Interviewer: The target is an alcohol dehydrogenase-like C-terminal domain-containing protein from Pentapetalae.

Its sequence is: MGSNKVLKAGILGLGGVGHLGVLIAKAMGHHVTVISSSDKKREEASEILRADAFLVSSNAAEMEGAANSLDYILDTVPALHPLRLYLSVLKVDGKLIIVAAVPKPLQFDAVDIILGKRTITGSFIGSMEETREILESWADKGLKSFIDCKNGLS

The starting minibinder, 69 residues long, is: MTKEEFIKVGMELFRIMVVMQSNGYKPDKNGKAYLDKATLLSKEEQEELLKEYKKAYKKFKKAYKEMQQ

A model of the two together, with the target as the first chain:
């Protein structure tokens, strides 16, 4: 409302977390691009979730055309996946925000961060310590929203 | 309902879903969840998590319907 800048969000993966990420980012007034490995969910993304765009990550031409276009990507994929392609879609100073635990190391090349001044950051929610703190808060005080997510999504 | 209130309700659900996904659960878009991988949560912690998820999901669905007016 007072901002003249419309952030361009990428939502990587369209499972339960990704679905909600789209709805929240749209409510924040962001331009939302869903990124998926196939066309299978394109119609759901545009017609039901009202995403503004859709990228198929296995389509090199689409991904190349989207280079340096997004302010952030919310990475909801809980399985091993390469990061290079998604880093390339970020603008200068863009952020890749990882919100799912992947059981194996994720890999990327340093130049993919250096050349665009890009940031890979984790969710502040998702560690066992953070999980325990949240559950204890709910059990003790009934509080549901003690986690401030501004650092992860602003 | 205001946009700010909707975002707050959505973020509450989002945090719970991230915690679930980080602890072996797979939440779906229909308010259900199932244990997909091993978890370090106690049985009591799992029960509380699922209870809070269901509550937050119902609140979110109501808020989402109101926002689509």
């Amino acid at each position: 409302m007072g901002s003249n800048k419309v952030l361009k969000a990428g939502i990587l993966g369209l499972g339960g977390v990704g679905h909600l990420g789209v709805l929240i980012a749209k409510a924040m007034g962001h331009h939302v691009t869903v990124i998926s490995s196939s066309d299978k969910k394109r119609e759901e993304a545009s017609e039901i979730l009202r995403a503004d765009a859709f990228l198929v990550s296995s389509n090199a031409a689409e991904m190349e055309g989207a280079a340096n276009s997004l302010d952030y990507i919310l990475d909801t994929v809980p399985a091993l996946h390469p990061l290079r392609l998604y880093l390339s879609v970020l603008k200068v100073d863009g952020k890749l925000i990882i919100v799912a635990a992947v059981p194996k190391p994720l890999q990327f090349d340093a130049v993919d961060i250096i050349l665009g001044k890009r940031t890979i950051t984790g969710s502040f929610i998702g560690s066992m310590e953070e999980t325990r703190e949240i559950l204890e808060s709910w059990a003790d005080k009934g509080l549901k929203s003690f986690i401030d997510c501004k650092n992860g999504l602003s | 309902m205001t946009k700010e209130e909707f975002i707050k309700v959505g973020m509450e659900l989002f945090r719970i879903m991230v915690v679930m996904q980080s602890n072996g659960y797979k939440p779906d878009k229909n308010g259900k969840a199932y244990l997909d991988k091993a978890t370090l949560l106690s049985k009591e912690e799992q029960e509380e998590l699922l209870k809070e998820y269901k509550k937050a999901y119902k609140k979110f669905k109501k808020a989402y319907k109101e926002m689509q007016q």

What is the site like?

Designer: It is largely hydrophobic. The binder's first helix lies along target V17, L20, I24 and A27, with binder F14 also reaching target L74 and V99. Its second helix covers target L23, and its loop residue K29 forms a salt bridge with target E44. All structures and binding outcomes here are predictions, so experiments might disagree.

Interviewer: Is L40M in the binder a neutral change for binding?

Designer: Yes, it is predicted to be neutral. Neither side chain at this loop position makes lasting contact with the target. The pose shifts, bringing binder F6 against target L23 and binder R15 against target L143, without net benefit. The starting design remains the parent sequence, on which variants are built.

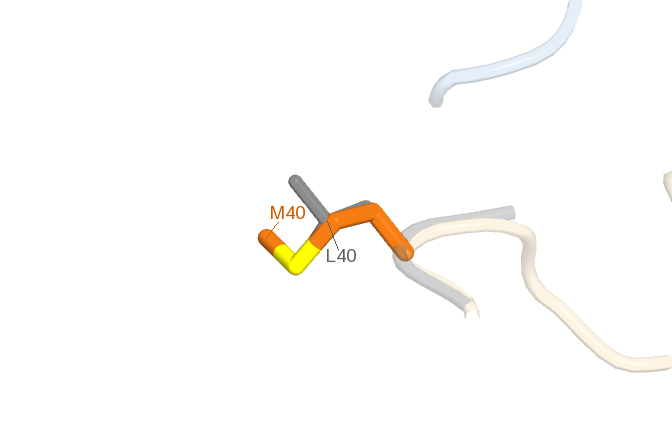
L40M, with the old binder laid onto the new pose, the old side chain gray and the new orange; target residues, otherwise blue, are too distant to appear. Only one of the repeated predictions is pictured each time, with dashes for its possible hydrogen bonds; some don't hold up in repeat predictions, and the text doesn't count them.

Interviewer: Would swapping the parent sequence for the M11Y variant improve our hit?

Designer: No, it is a predicted setback. In the first helix, M11 rests on target I24, whereas tyrosine meets target F124 and I125 in an altered pose. The rigid ring may be too bulky for methionine's place.

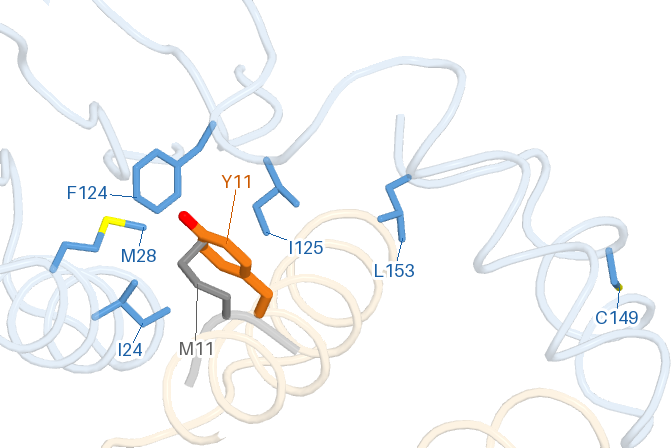
M11Y among target I24, M28, F124 and I125.

Interviewer: What happens to affinity when R15K/K29Y/E48I is introduced?

Designer: Predicted affinity holds steady, so the parent sequence stays. Binder K15 and I48, one in each helix, pick up target I125 and W138 respectively, where their predecessors have no stable partner. Binder Y29 still lies against target H19 but lacks the charge for the salt bridge to target E44. Gains and losses may cancel, or each may be small.

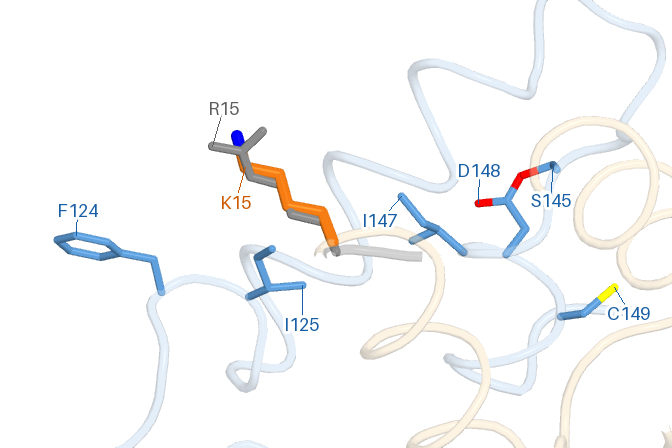
R15K near target F124 and I125.

Interviewer: Summarise the binding consequence of F14P.

Designer: Greatly reduced binding is predicted. Binder F14 nestles among target V17, L20, I24, L74 and V99, and with proline the binder cannot be placed reliably. Proline removes the aromatic ring and a backbone hydrogen-bond donor, so it probably both empties this hydrophobic pocket and disturbs the first helix.

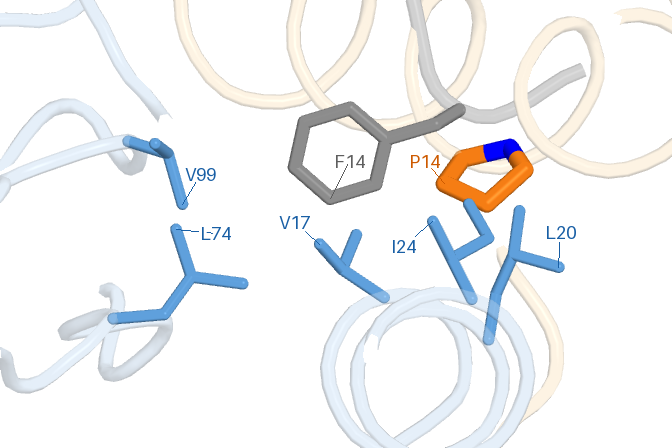
F14P laid onto the earlier design's pose, with target V17, L20, I24, L74 and V99.

Interviewer: Would the binder bind better or worse after F14Y/E45V/F60V?

Designer: Worse, the prediction says. Binder Y14 keeps target V17 and V99 and adds F124, but loses L20, I24 and L74, perhaps because its hydroxyl suits that oily pocket poorly. In the second helix, F60 covers target L20 and L23, while the smaller valine only grazes L20. Binder position 45 stays unengaged, and the shifted pose brings binder F6 onto target L23. No single replacement can be blamed.

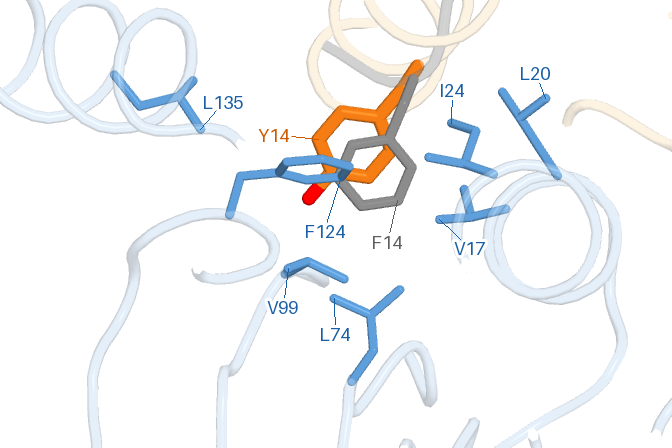
F14Y among target V17, L20, I24, L74, V99 and F124.

Interviewer: Up, down or flat: how does R15M/V18I/S22A affect binding?

Designer: Down, as modelled. All three sit in the first helix. As the pose moves, M15 gains target I134 and L135, I18 keeps valine's contact with target V99, and A22 brushes target K150 as well as the A101 that serine skims. These contacts don't explain the decline.

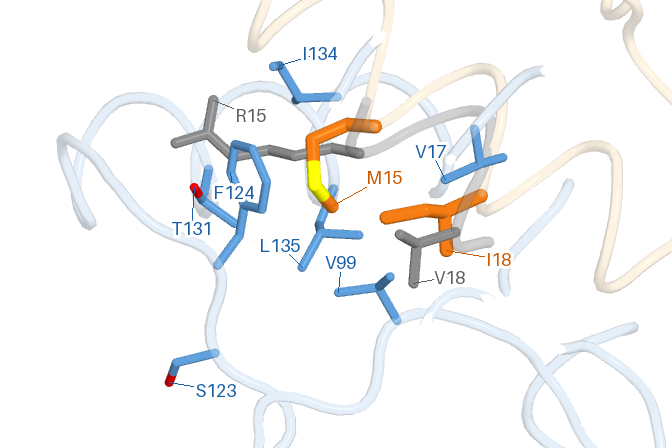
R15M/V18I with target V99, T131, I134 and L135.

Interviewer: Is S22N neutral as far as binding goes?

Designer: No, it is predicted to be beneficial, and this variant becomes the parent sequence. Where serine hardly reaches target A101, asparagine rests against it and hydrogen-bonds to the backbone of target V99 and A101. Its longer, amide-tipped side chain seems to span the gap to that loop. The gain comes even though the pose shifts and binder K29 loses its salt bridge.

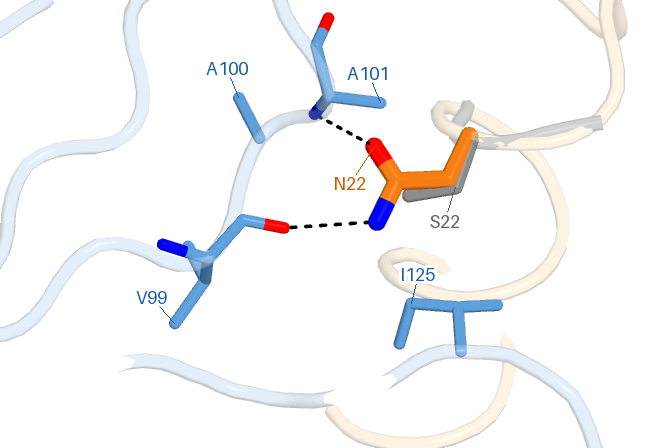
S22N beside target V99, A100 and A101, with the old binder laid onto the new pose.

Interviewer: Would exchanging this parent sequence for the N22Y variant be an improvement?

Designer: No, a setback is expected. In a changed pose, tyrosine touches target A101 and M128, but the hydrogen bonds to the backbone disappear. Added bulk apparently cannot substitute for a well-placed amide.

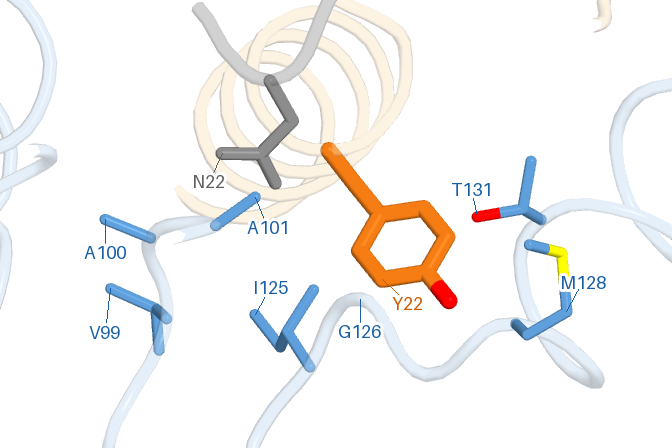
N22Y with target V99, A100, A101 and M128.

Interviewer: What happens to affinity with K3L/R15Y/Q21K?

Designer: Predicted affinity falls sharply. In the parent sequence's first helix, R15 lies against target T131 and L135, K3 skims target A27, and Q21 lightly meets target V17, T76 and A100. The variant has no trustworthy pose, so I can't describe new contacts or single out a cause.

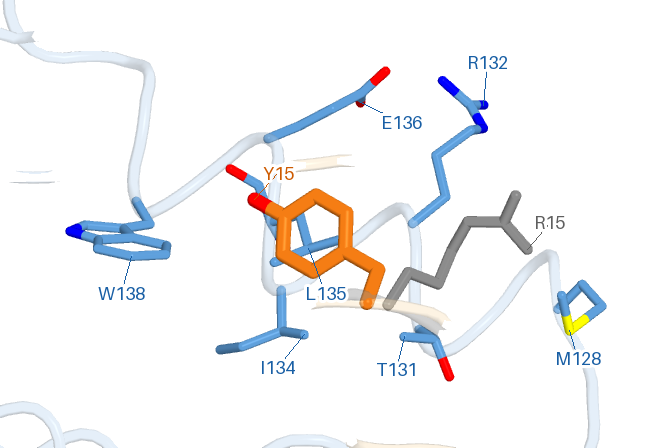
R15Y laid onto the earlier design's pose, near target T131, I134 and L135.

Interviewer: Sum up what E4K/F6Y/P27V does to binding.

Designer: Enhanced binding is predicted, making this the parent sequence. Binder P27 has no lasting target contact, but V27, in a strand, forms a backbone-to-backbone hydrogen bond with target G16. Valine has the backbone NH that proline lacks, which may permit this pairing. Binder Y6 rests on target A27 as phenylalanine does, and binder position 4 stays unengaged. The pose also adjusts, with binder K29 regaining target H19 and its salt bridge to E44. The credit belongs to the replacements as a set.

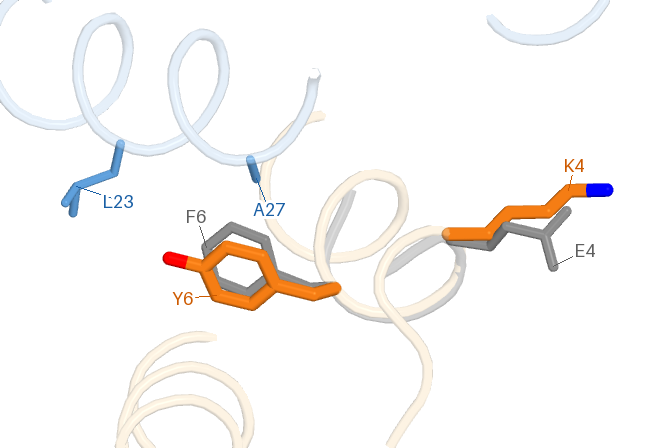
E4K/F6Y with target L23 and A27, the old binder laid onto the new pose.

Interviewer: Is binding better or worse after I16N/L41W/E52P?

Designer: Worse, by prediction. None of these positions holds a steady target contact before or after. However, the binder shifts, its F14 losing target I24 while its M17 gains target L20. Proline may distort the second helix, though its effect isn't isolated.

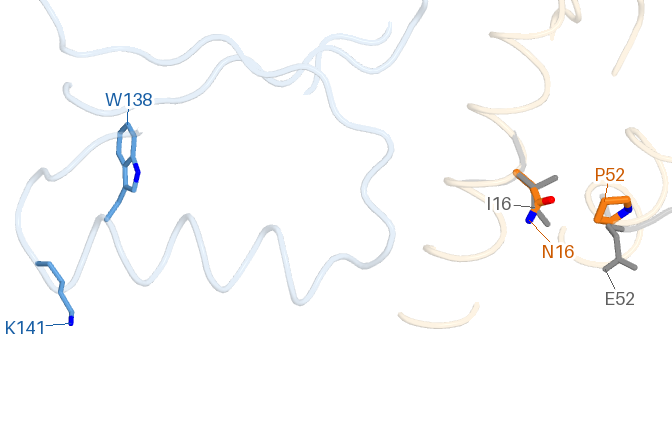
I16N/E52P with target W138 and K141.

Interviewer: Up, down or flat for M17Y/V19M/K29F?

Designer: Predicted binding is far down. In the first helix, Y17 keeps methionine's contacts with target G16 and V17 and adds L20, while position 19 stays unengaged. The pose moves, and binder Q21 meets target V17. Binder F29 retains target H19 but loses the salt bridge. Other variants lose that bridge without an overall penalty, so the contacts don't fully explain this large drop.

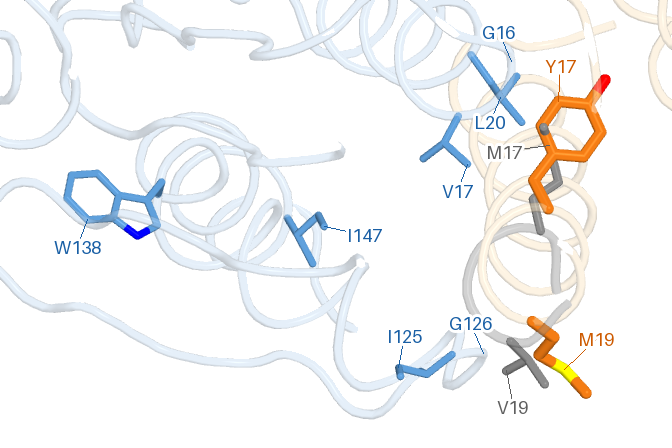
M17Y/V19M with target G16, V17, L20 and I125.

Interviewer: Is E45M a neutral change?

Designer: No, it is predicted to be detrimental. In the second helix, E45 has no stable target partner, and methionine only brushes target G142, L143, S145 and F146. That gives no clear cause, though trading a charge for a poorly buried hydrophobic group may be unfavorable.

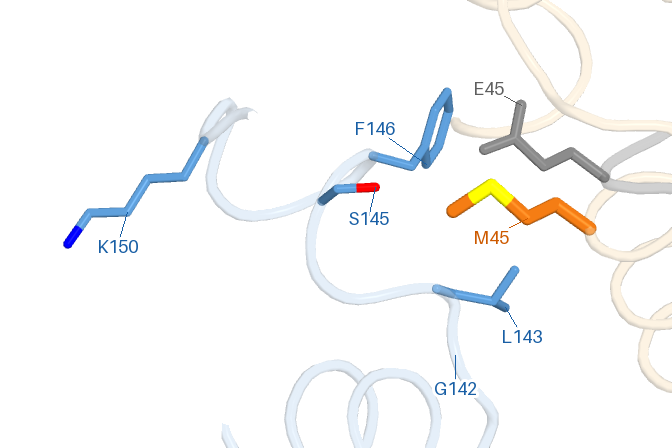
E45M near target G142, L143, S145 and F146.

Interviewer: Would moving to the M11I/I16Y/V19Y variant improve our hit?

Designer: No, it is modelled as a lateral change, and the parent sequence stays. Binder I11 keeps methionine's contact with target I24, suggesting that another aliphatic side chain fits there. Binder Y19 gains target F146, while binder position 16 remains unengaged. In the shifted pose, binder M17 trades target G16 for L20.

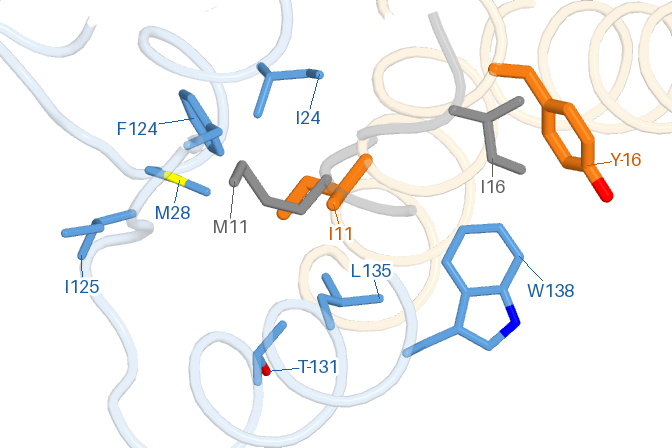
M11I/I16Y with target I24, M28, L135 and W138.

Interviewer: What happens to affinity when K3R is introduced?

Designer: Computed affinity holds steady, so K3 stays. Although the pose moves, both side chains lean on target A27 from the start of the first helix. Both are long and positively charged, which probably makes them interchangeable here.

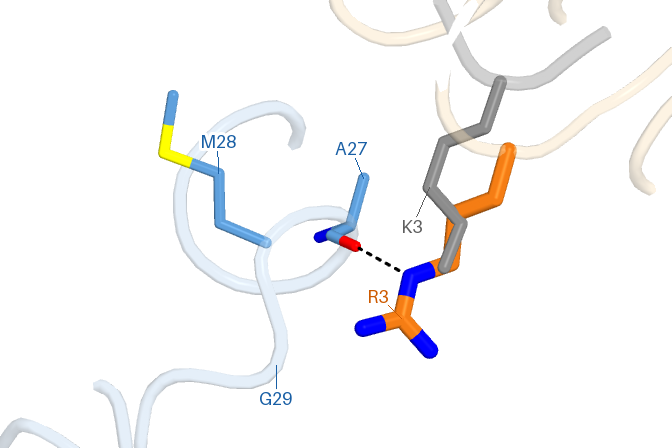
K3R beside target A27, M28 and G29.

Interviewer: Summarise the binding consequence of Y6H/N23Q/E52S.

Designer: Much reduced binding is predicted. Binder H6 loses tyrosine's contact with target A27, binder Q23 loses asparagine's faint touch on target N151, and binder position 52 has no steady partner either way. As the pose shifts, binder K3 leaves target A27, binder K29 leaves target H19, and binder V27 loses its hydrogen bond to target G16. New contacts from binder Q21 and M67, to target V17 and A27 respectively, apparently cannot compensate. Which replacement drives this is unresolved.

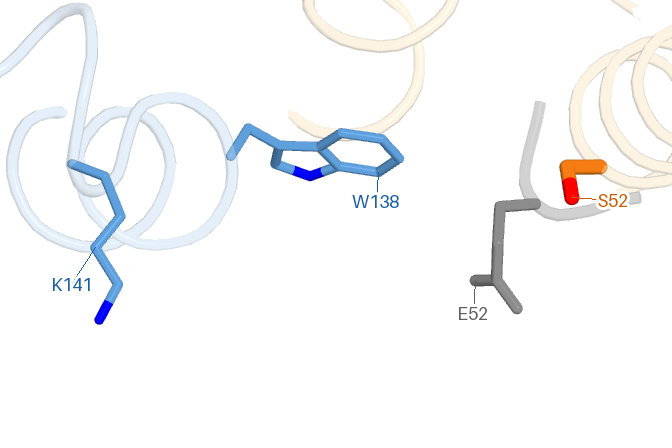
E52S with target W138 and K141.

Interviewer: Which design is best overall?

Designer: The one carrying E4K/F6Y/S22N/P27V, which has a confidently modelled interface and is predicted to bind far better than the start.

Its sequence is: MTKKEYIKVGMELFRIMVVMQNNGYKVDKNGKAYLDKATLLSKEEQEELLKEYKKAYKKFKKAYKEMQQ

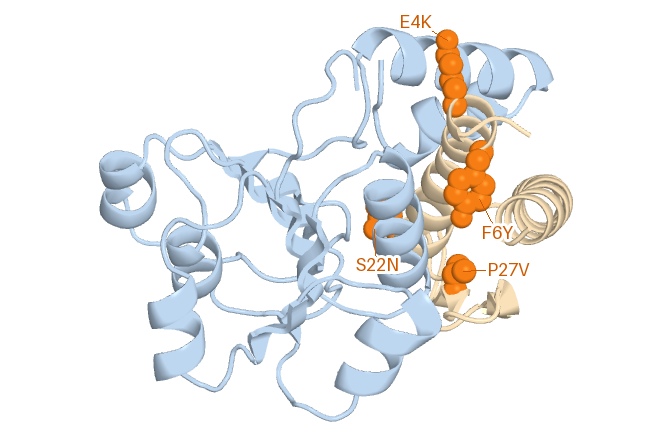
The whole final complex, with the target pale blue, the binder pale orange and the side chains that differ from the start as orange spheres.

Interviewer: What does this target want from a binder?

Designer: The predictions favor a hydrophobic helical face centred on phenylalanine at binder position 14, among target V17, L20, I24, L74 and V99. Binder I7, L13, M17 and V18 surround it, with methionine or perhaps isoleucine at 11 against target I24. Aromatic binder residues cover the flank, Y6 on target A27 and F60 and Y64 on target L23.

Around that core, they favor hydrogen bonds to the target's backbone. Asparagine at binder position 22 has the clearest support, while binder V27 appears only within a favorable combination. Binder R15 hydrogen-bonds to target T131, and binder K29 pairs with target E44, though that bridge seems dispensable.

They disfavor proline at binder position 14, tyrosine at 11 or 22, and methionine at 45. Extra hydrophobic contacts at the margins do not reliably improve predicted binding.